User: The target is a DUF6023 family protein from Streptomyces, possibly just one domain of it: MREALGTETIDDRDPLFVEAGVERVGDGIHARPELAPGAEYEVVVACAGKGRVRLSIGGEPTGRGVRCDGVPTTRRASGSRQAMEIDATGEAGAAGMVGWRVSKVKK

The starting binder is a nanobody: QVQLQESGGGLVQAGGSLRLSCAASGSLFFLFRTGWYRQAPGKEREFVATISAHDYTYYADSVKGRFTISRDNAKNTVYLQMNSLKPEDTAVYYCAVDLYGRRSGRSLYTYWGQGTQVTVSS

Predicted complex (target, then binder):
């Protein structure tokens, strides 16, 4: 009940929501959302703790990765018949929590 | 991890207004759904309002039209504007966040604030 903030008794679904999660940096993110072909999506990744995670979205590395300082990295992506690969892996010494959200883009 | 600080509670006469704030110190706050809950003495904690990561809002029937939830992402703060307050609104108000909407339905944590007292006198 509390995990859903009353969702089961209140129709509070987020129409743009696709998926989200949080993992320990040591476990990393290995998400494979199935996104509608041709539709546009937004992927947000952030890490809190110390160090840095390497991030790839759709098989494309995202520059220097994501510092574990809470500043989000945002990327636009189009859906395809293949599931989108979202991977974040902690560098040596990295620790904390890393999270992601996949959202539909309005209009 | 996520730390939540409520403020804005107090004593107000019926018909009055208050604005509650929930400030997050956690760096992943913007990934989360945020909600307000309240608990009156001797009652179970009940749902008041939620705001999704995309600013979709939902309200308990008892507060619709009187309460408004909103978010300022630049300040990592969620607000509850309470108008036309009634004695029945007297309670401790809690801010809560979780990862509602994970595809698997599993949330890692629900984070609760300490609560702020709202007292509405006749």

Where does it sit?

Model: With each chain numbered sequentially, rather than by an antibody scheme, CDR1 residues L28, F30 and L31 cover a largely nonpolar strand surface that includes target V44, A46, C47, M97, G99 and W100. In CDR2, S52, H54, Y56 and Y58 meet the aspartate-rich target loop from D11 to L16. Binder R33 forms a salt bridge with target D12, while Y37 and D98 lie against target L5. All structures and binding outcomes here come from modeled complexes, not measurements.

User: How does the binder candidate F32N/Y56H look for binding?

Model: Very poor; predicted binding deteriorates sharply. Originally F32 grazes target V22 and Y56 rests on target P15 and L16. Both substitutions offer less nonpolar surface, but no reliable pose emerges to show which matters. The starting design remains the running best.

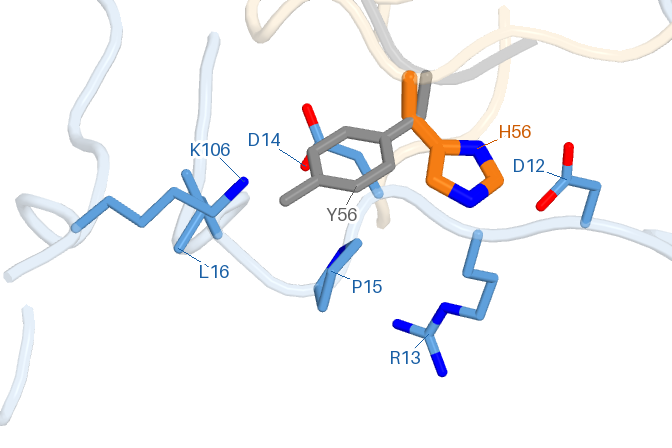
Y56H is shown near target D14, P15 and L16, with the old side chain gray, the new one orange and target residues blue. Here and below, any dashes link polar atoms that lie close in one sampled model; the text counts only contacts that most of the models share.

User: How does L28K/Y56F/L108R fare against the running best?

Model: It is predicted to fare worse. F56 keeps target P15 and L16 and adds D14, while R108 only brushes target L5 and E8. K28 leaves target A46, C47 and M97 for G70, suggesting that a charged side chain suits that nonpolar patch poorly.

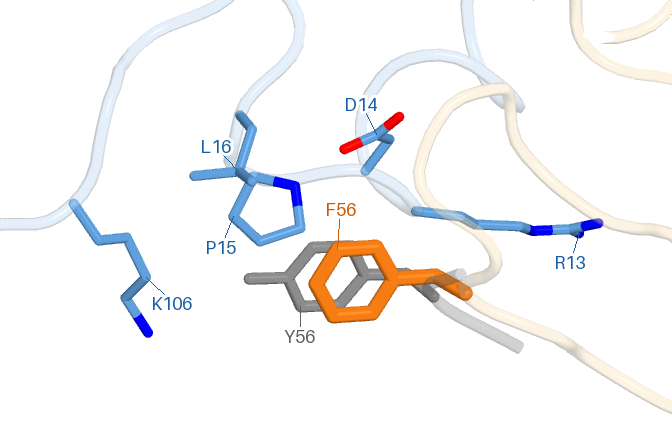
Y56F is shown with target D14, P15 and L16.

User: Is it true that L31M/F32L would leave binding unaffected?

Model: No, predicted binding drops. M31 retains target G99 and W100 and reaches R101, and L32 skims target V22 as phenylalanine does. The pose moves, but these contacts do not explain the loss.

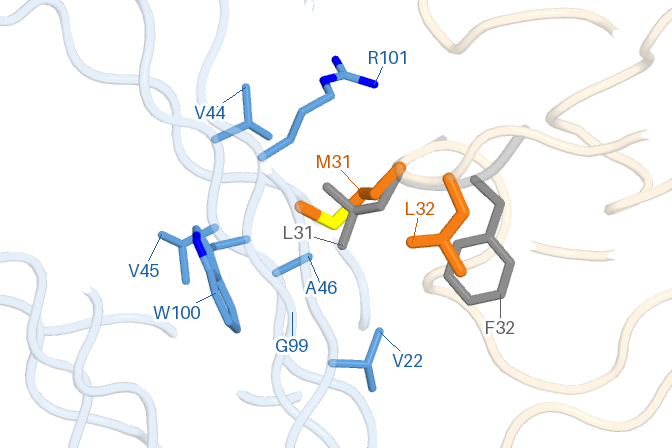
L31M and F32L are shown with target V22, G99, W100 and R101.

User: Is binding gained or reduced with Y58R/Y100R?

Model: Neither; the prediction is about unchanged. R58 gives up tyrosine's contact with target D12 and hydrogen-bonds to the D11 backbone, but sits near the like charge of target R13. R100 settles on target F17, which tyrosine only grazes. Gains and costs may cancel, and neither substitution is kept.

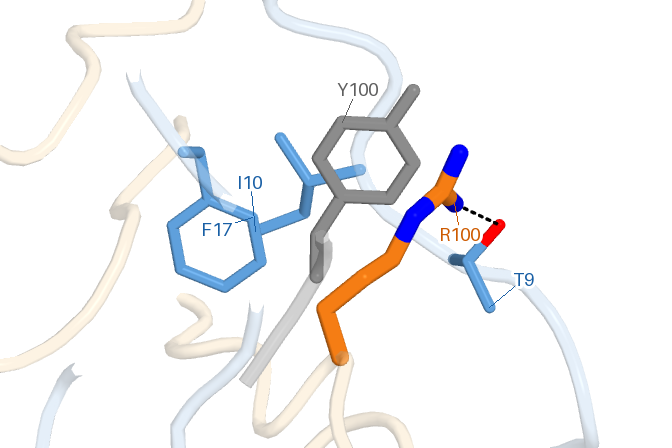
Y100R is shown with target T9, I10 and F17, the old binder overlaid on the new pose.

User: How does Y58L/D98R/R103E look?

Model: Very poor; predicted binding falls steeply, with no dependable pose. The candidate removes the ring lying on target D11 to R13 and reverses charges beside target L5 and E19. E103 might be repelled by this acidic region, but that is only an inference.

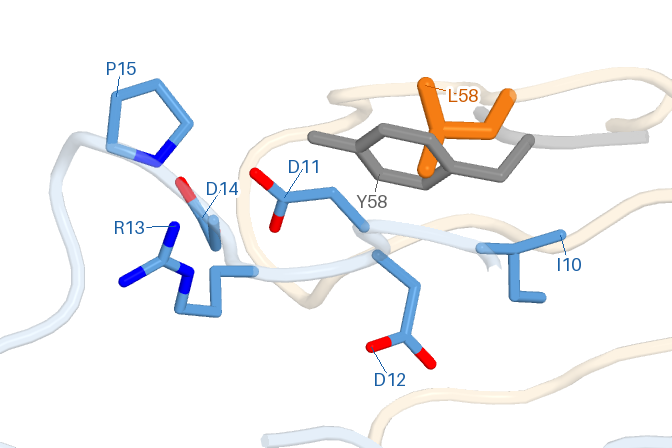
Y58L is shown with target D11, D12 and R13.

User: Briefly, how does H54Y/D98F compare?

Model: It fares worse in the model. H54 hydrogen-bonds to target D14 and S103; the larger Y54 bonds to E42 and S103 instead and loses contact with L16. F98 barely reaches target L5, which aspartate lies against. Either loss could contribute.

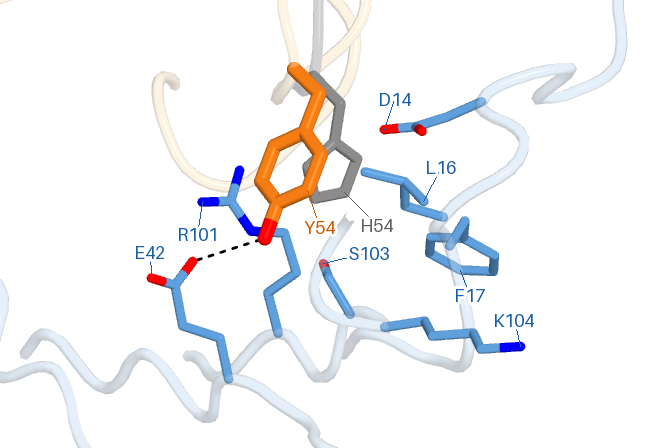
H54Y is shown with target D14, L16, E42 and S103.

User: Would L28I/S52K/L99M leave binding unaffected?

Model: No, predicted binding drops heavily, and the binder cannot be placed with confidence. The original residues contact target A46, C47 and M97 (L28), D14 (S52), and G21 and V22 (L99). Lysine may be too long for serine's close hydrogen bond, though all three substitutions are suspects.

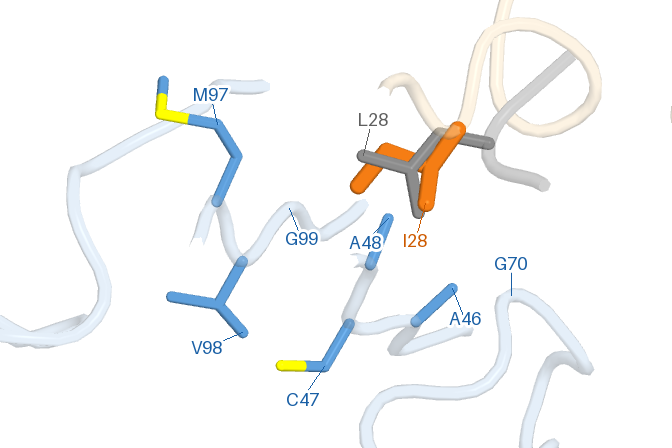
L28I is shown with target A46, C47 and M97.

User: Is binding gained or reduced with L31I/R33S?

Model: Neither; computed binding stays about level. I31 keeps target G99 and W100 and adds R101. S33 loses the salt bridge to target D12, which thus seems dispensable here, perhaps because binder F32 gains target A20 and G21 as the pose adjusts.

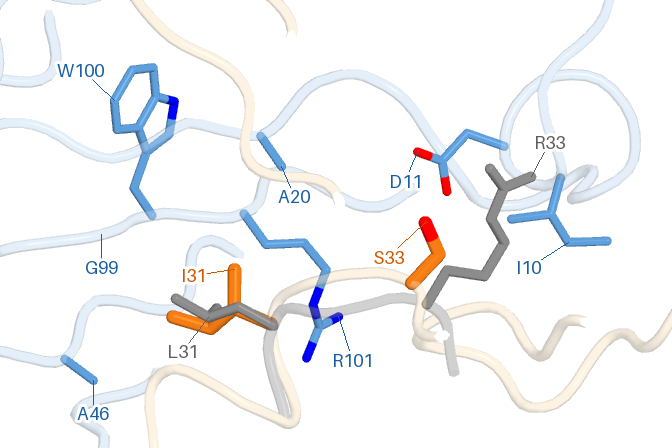
L31I and R33S are shown with target I10, D11, G99, W100 and R101.

User: How does L28T/A96S/R102G look?

Model: Poor; modeled binding deteriorates. T28 keeps target A46 but loses C47 and M97, plausibly because it is shorter and more polar than leucine. S96 loses a faint contact with target L5, and G102 those with target F17, A20 and G21.

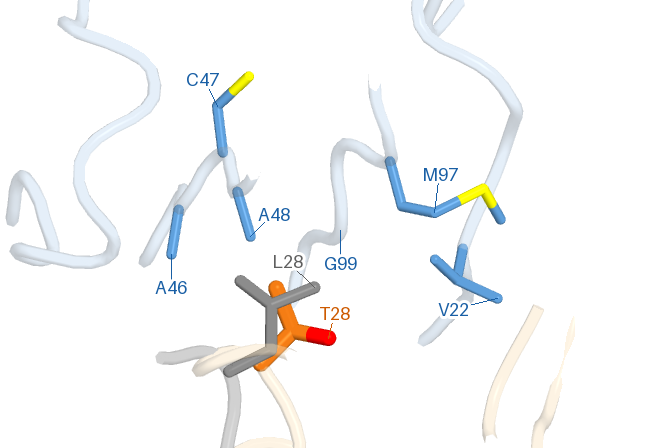
L28T is shown with target A46, C47 and M97.

User: How does A53P/D98G fare?

Model: Worse, by prediction. P53 touches target R101 as alanine does, while G98 leaves target L5 and only skims I10. Glycine may also loosen the base of CDR3, though the two effects are not separated.

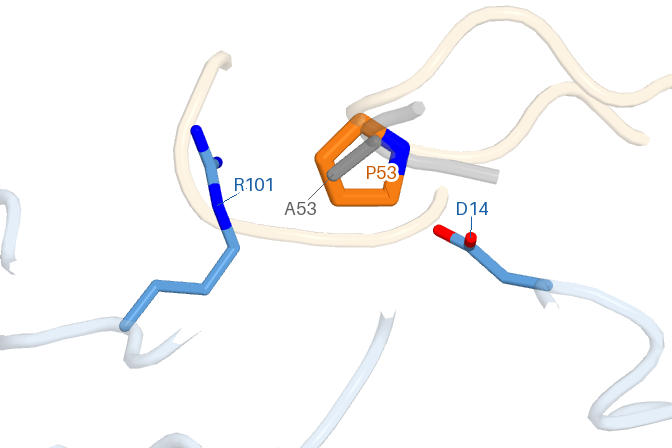
A53P is shown with target D14 and R101.

User: Is it true that L31F/Y100E/R102G would leave binding unaffected?

Model: Yes, the prediction is essentially unaffected. F31 extends leucine's footprint to target V22, V44, V45, A46 and R101. However, E100 rests on target F17 with its negative charge near D14, and G102 loses its light contacts, possibly offsetting the extra packing.

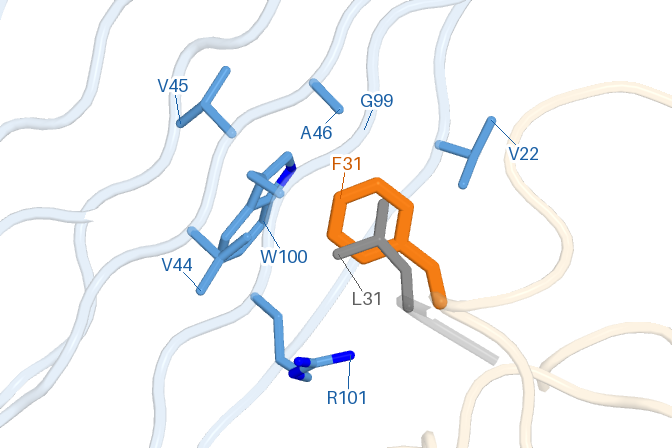
L31F is shown with target V22, V44, A46, G99 and W100.

User: Is binding gained or reduced with F30M/S52V/Y56A?

Model: Greatly reduced in the prediction, with no trustworthy pose. The candidate removes the ring on target V44, A46 and P72, the hydroxyl bonded to target D14, and the ring on target P15 and L16. Weakening CDR1 and CDR2 together is probably too much.

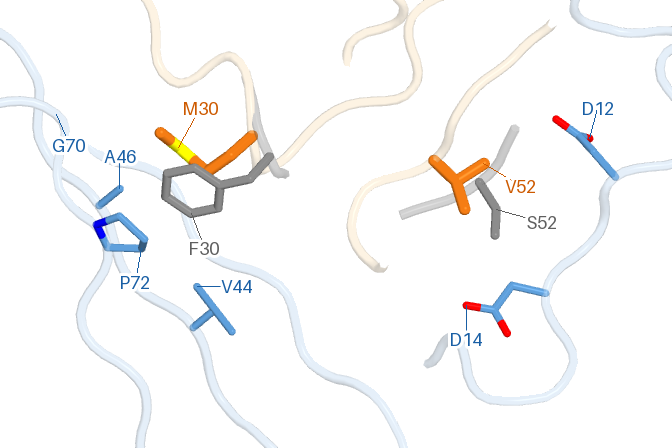
F30M and S52V are shown with target D14, V44, A46 and P72.

User: How does L28T/R33S/Y58F look?

Model: Poor; predicted binding declines. S33 trades the salt bridge to target D12 for a hydrogen bond to D11, and F58 moves off both aspartates to lie on target I10 and R13. T28 barely reaches target A46, again suggesting that threonine underfills this patch.

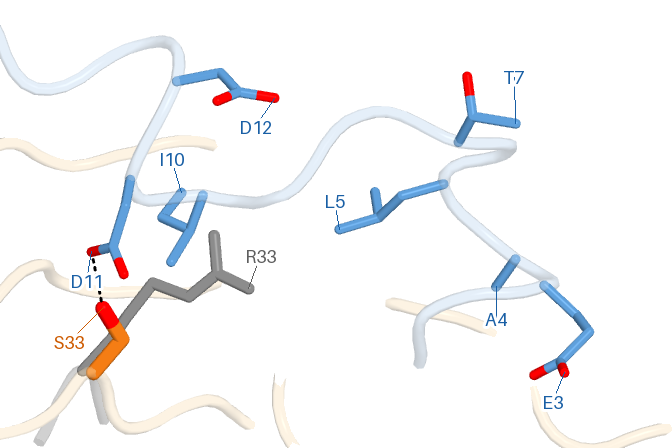
R33S is shown with target I10, D11 and D12.

User: How does F30Y/G35S fare?

Model: About equally, in the model. Y30 keeps target P72 and the backbone hydrogen bond to target R101, exchanging packing on V44 and A46 for a hydrogen bond to the G70 backbone. Position 35 makes no lasting contact either way. The starting design is still the running best.

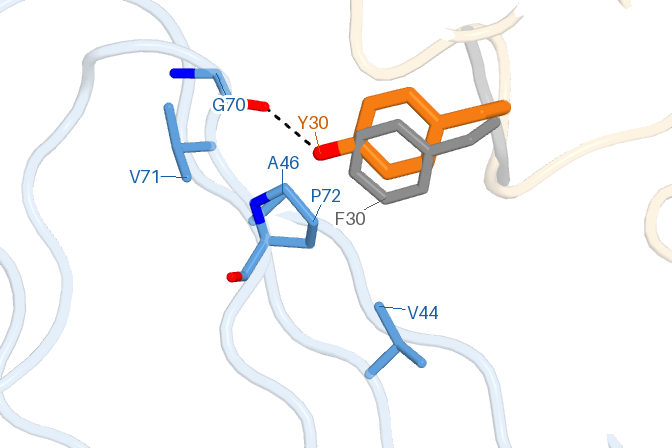
F30Y is shown with target V44, A46, G70 and P72.

User: Would L28F/S104G leave binding unaffected?

Model: No, predicted binding rises, and this becomes the running best. F28 keeps target A46, C47 and M97 and adds V22, A48 and V98, as a broad ring might on a nonpolar sheet. G104 makes a backbone hydrogen bond to target D11, where serine has no stable contact, perhaps because glycine lets CDR3 bend closer. Either or both could be responsible.

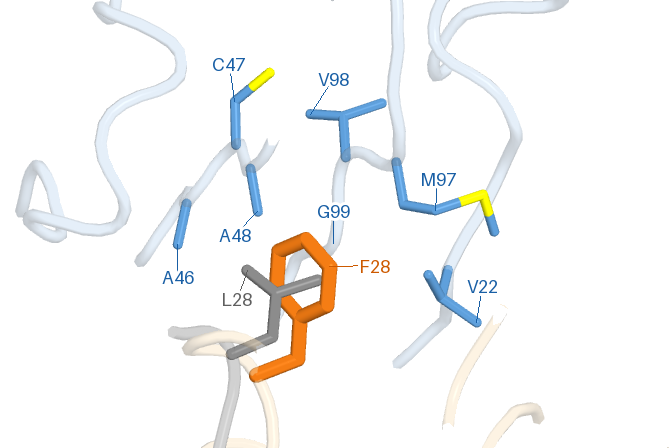
L28F is shown with target V22, A46, C47, A48, M97 and V98.

User: Is binding gained or reduced on adding A53P/Y58K/Y109A?

Model: Gained, in the prediction, so all three join the running best. K58 keeps tyrosine's contact with target R13 and adds a salt bridge to D12, a natural match for this acidic loop. P53 loses a backbone hydrogen bond to target R101 but still touches it and gains F17. Position 109 stays off the target. The salt bridge is a plausible cause, but is not isolated.

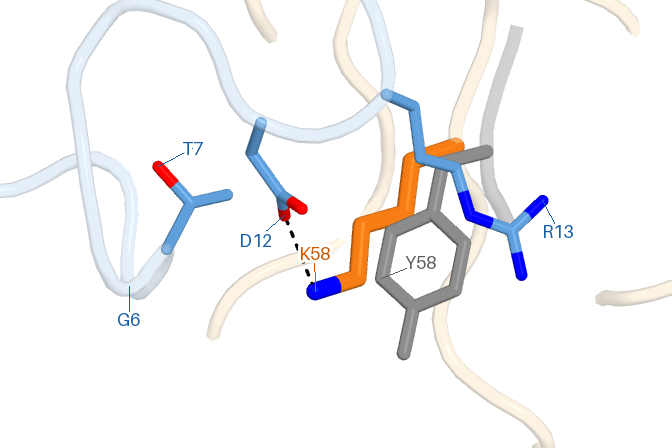
Y58K is shown with target D12 and R13.

User: How does H54N/S107Y look?

Model: Very poor; computed binding deteriorates sharply. N54 hydrogen-bonds to target D14, S103 and R101, yet loses histidine's packing on L16, F17 and S103. Y107 loses serine's light touch on target I10. Hydrogen bonds alone may not replace a well-fitted ring.

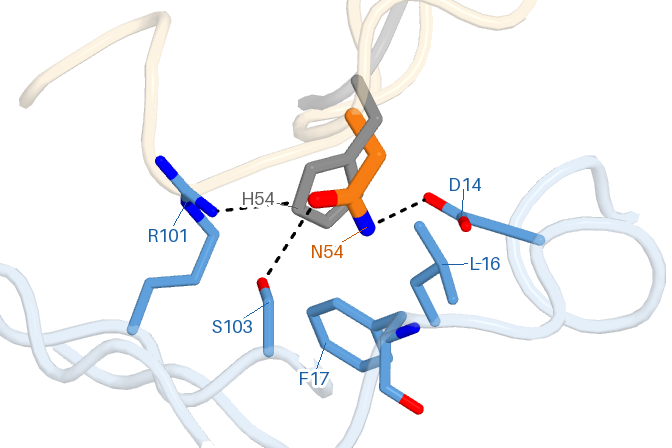
H54N is shown with target D14, L16, F17, R101 and S103.

User: How does G101S/G105D/S107A fare against the running best?

Model: Far worse, by prediction. G101 and G105 form backbone-to-backbone hydrogen bonds with target A20 and I10, respectively, and none of the three new residues holds a contact. The K58 salt bridge to target D12 also disappears. The glycines probably permit a close approach that side chains obstruct.

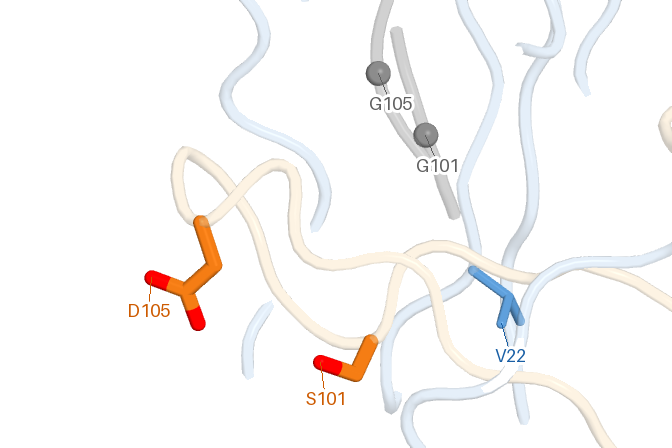
G101S and G105D are shown with target V22, the old binder overlaid on the new pose.

User: Is it true that F30L/R103Y would leave binding unaffected?

Model: No, predicted binding drops steeply. In the running best, R103 forms a salt bridge with target D11 and hydrogen-bonds to the backbone of target D14, P15, F17 and V18. Y103 loses that network and only grazes target E23. L30 also loses the packing on target A46 and P72 and the backbone bond to R101, so both substitutions may contribute.

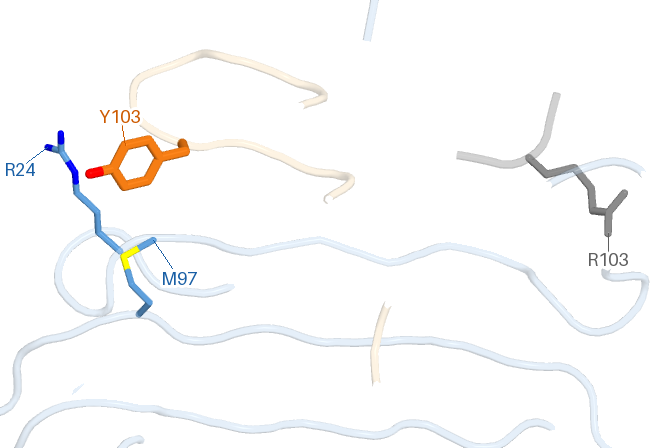
R103Y is shown with target R24 and M97, the old binder overlaid on the new pose.

User: Which design is best overall?

Model: The one carrying L28F/A53P/Y58K/S104G/Y109A, predicted to bind far better than the start, with a confidently modeled interface: QVQLQESGGGLVQAGGSLRLSCAASGSFFFLFRTGWYRQAPGKEREFVATISPHDYTKYADSVKGRFTISRDNAKNTVYLQMNSLKPEDTAVYYCAVDLYGRRGGRSLATYWGQGTQVTVSS

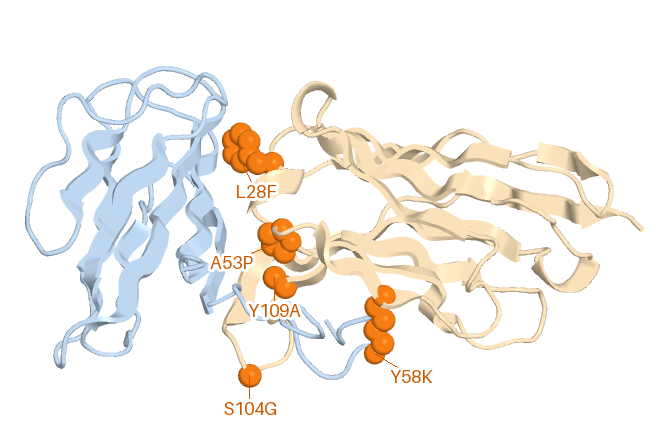
The final complex is shown with the target pale blue, the binder pale orange and the side chains that differ from the start as orange spheres.

User: What does this target want from a binder?

Model: The predictions favor nonpolar CDR1 side chains on the strand surface: phenylalanine at 28 over target A46, C47 and A48, an aromatic ring at 30 beside target P72, and a hydrophobic residue at 31 over target G99 and W100. In CDR2, they favor small, polar S52 and the H54 ring at target D14, an aromatic at 56 on target P15, and lysine at 58 facing target D12. In CDR3, they favor R103 anchored at target D11 and the neighboring backbone, with glycines at 101, 104 and 105 making backbone hydrogen bonds.

They argue against short polar or charged residues at 28, replacing S52, H54 or R103, and adding side chains at 101 and 105. Because every candidate combines substitutions, these preferences for individual positions remain inferences.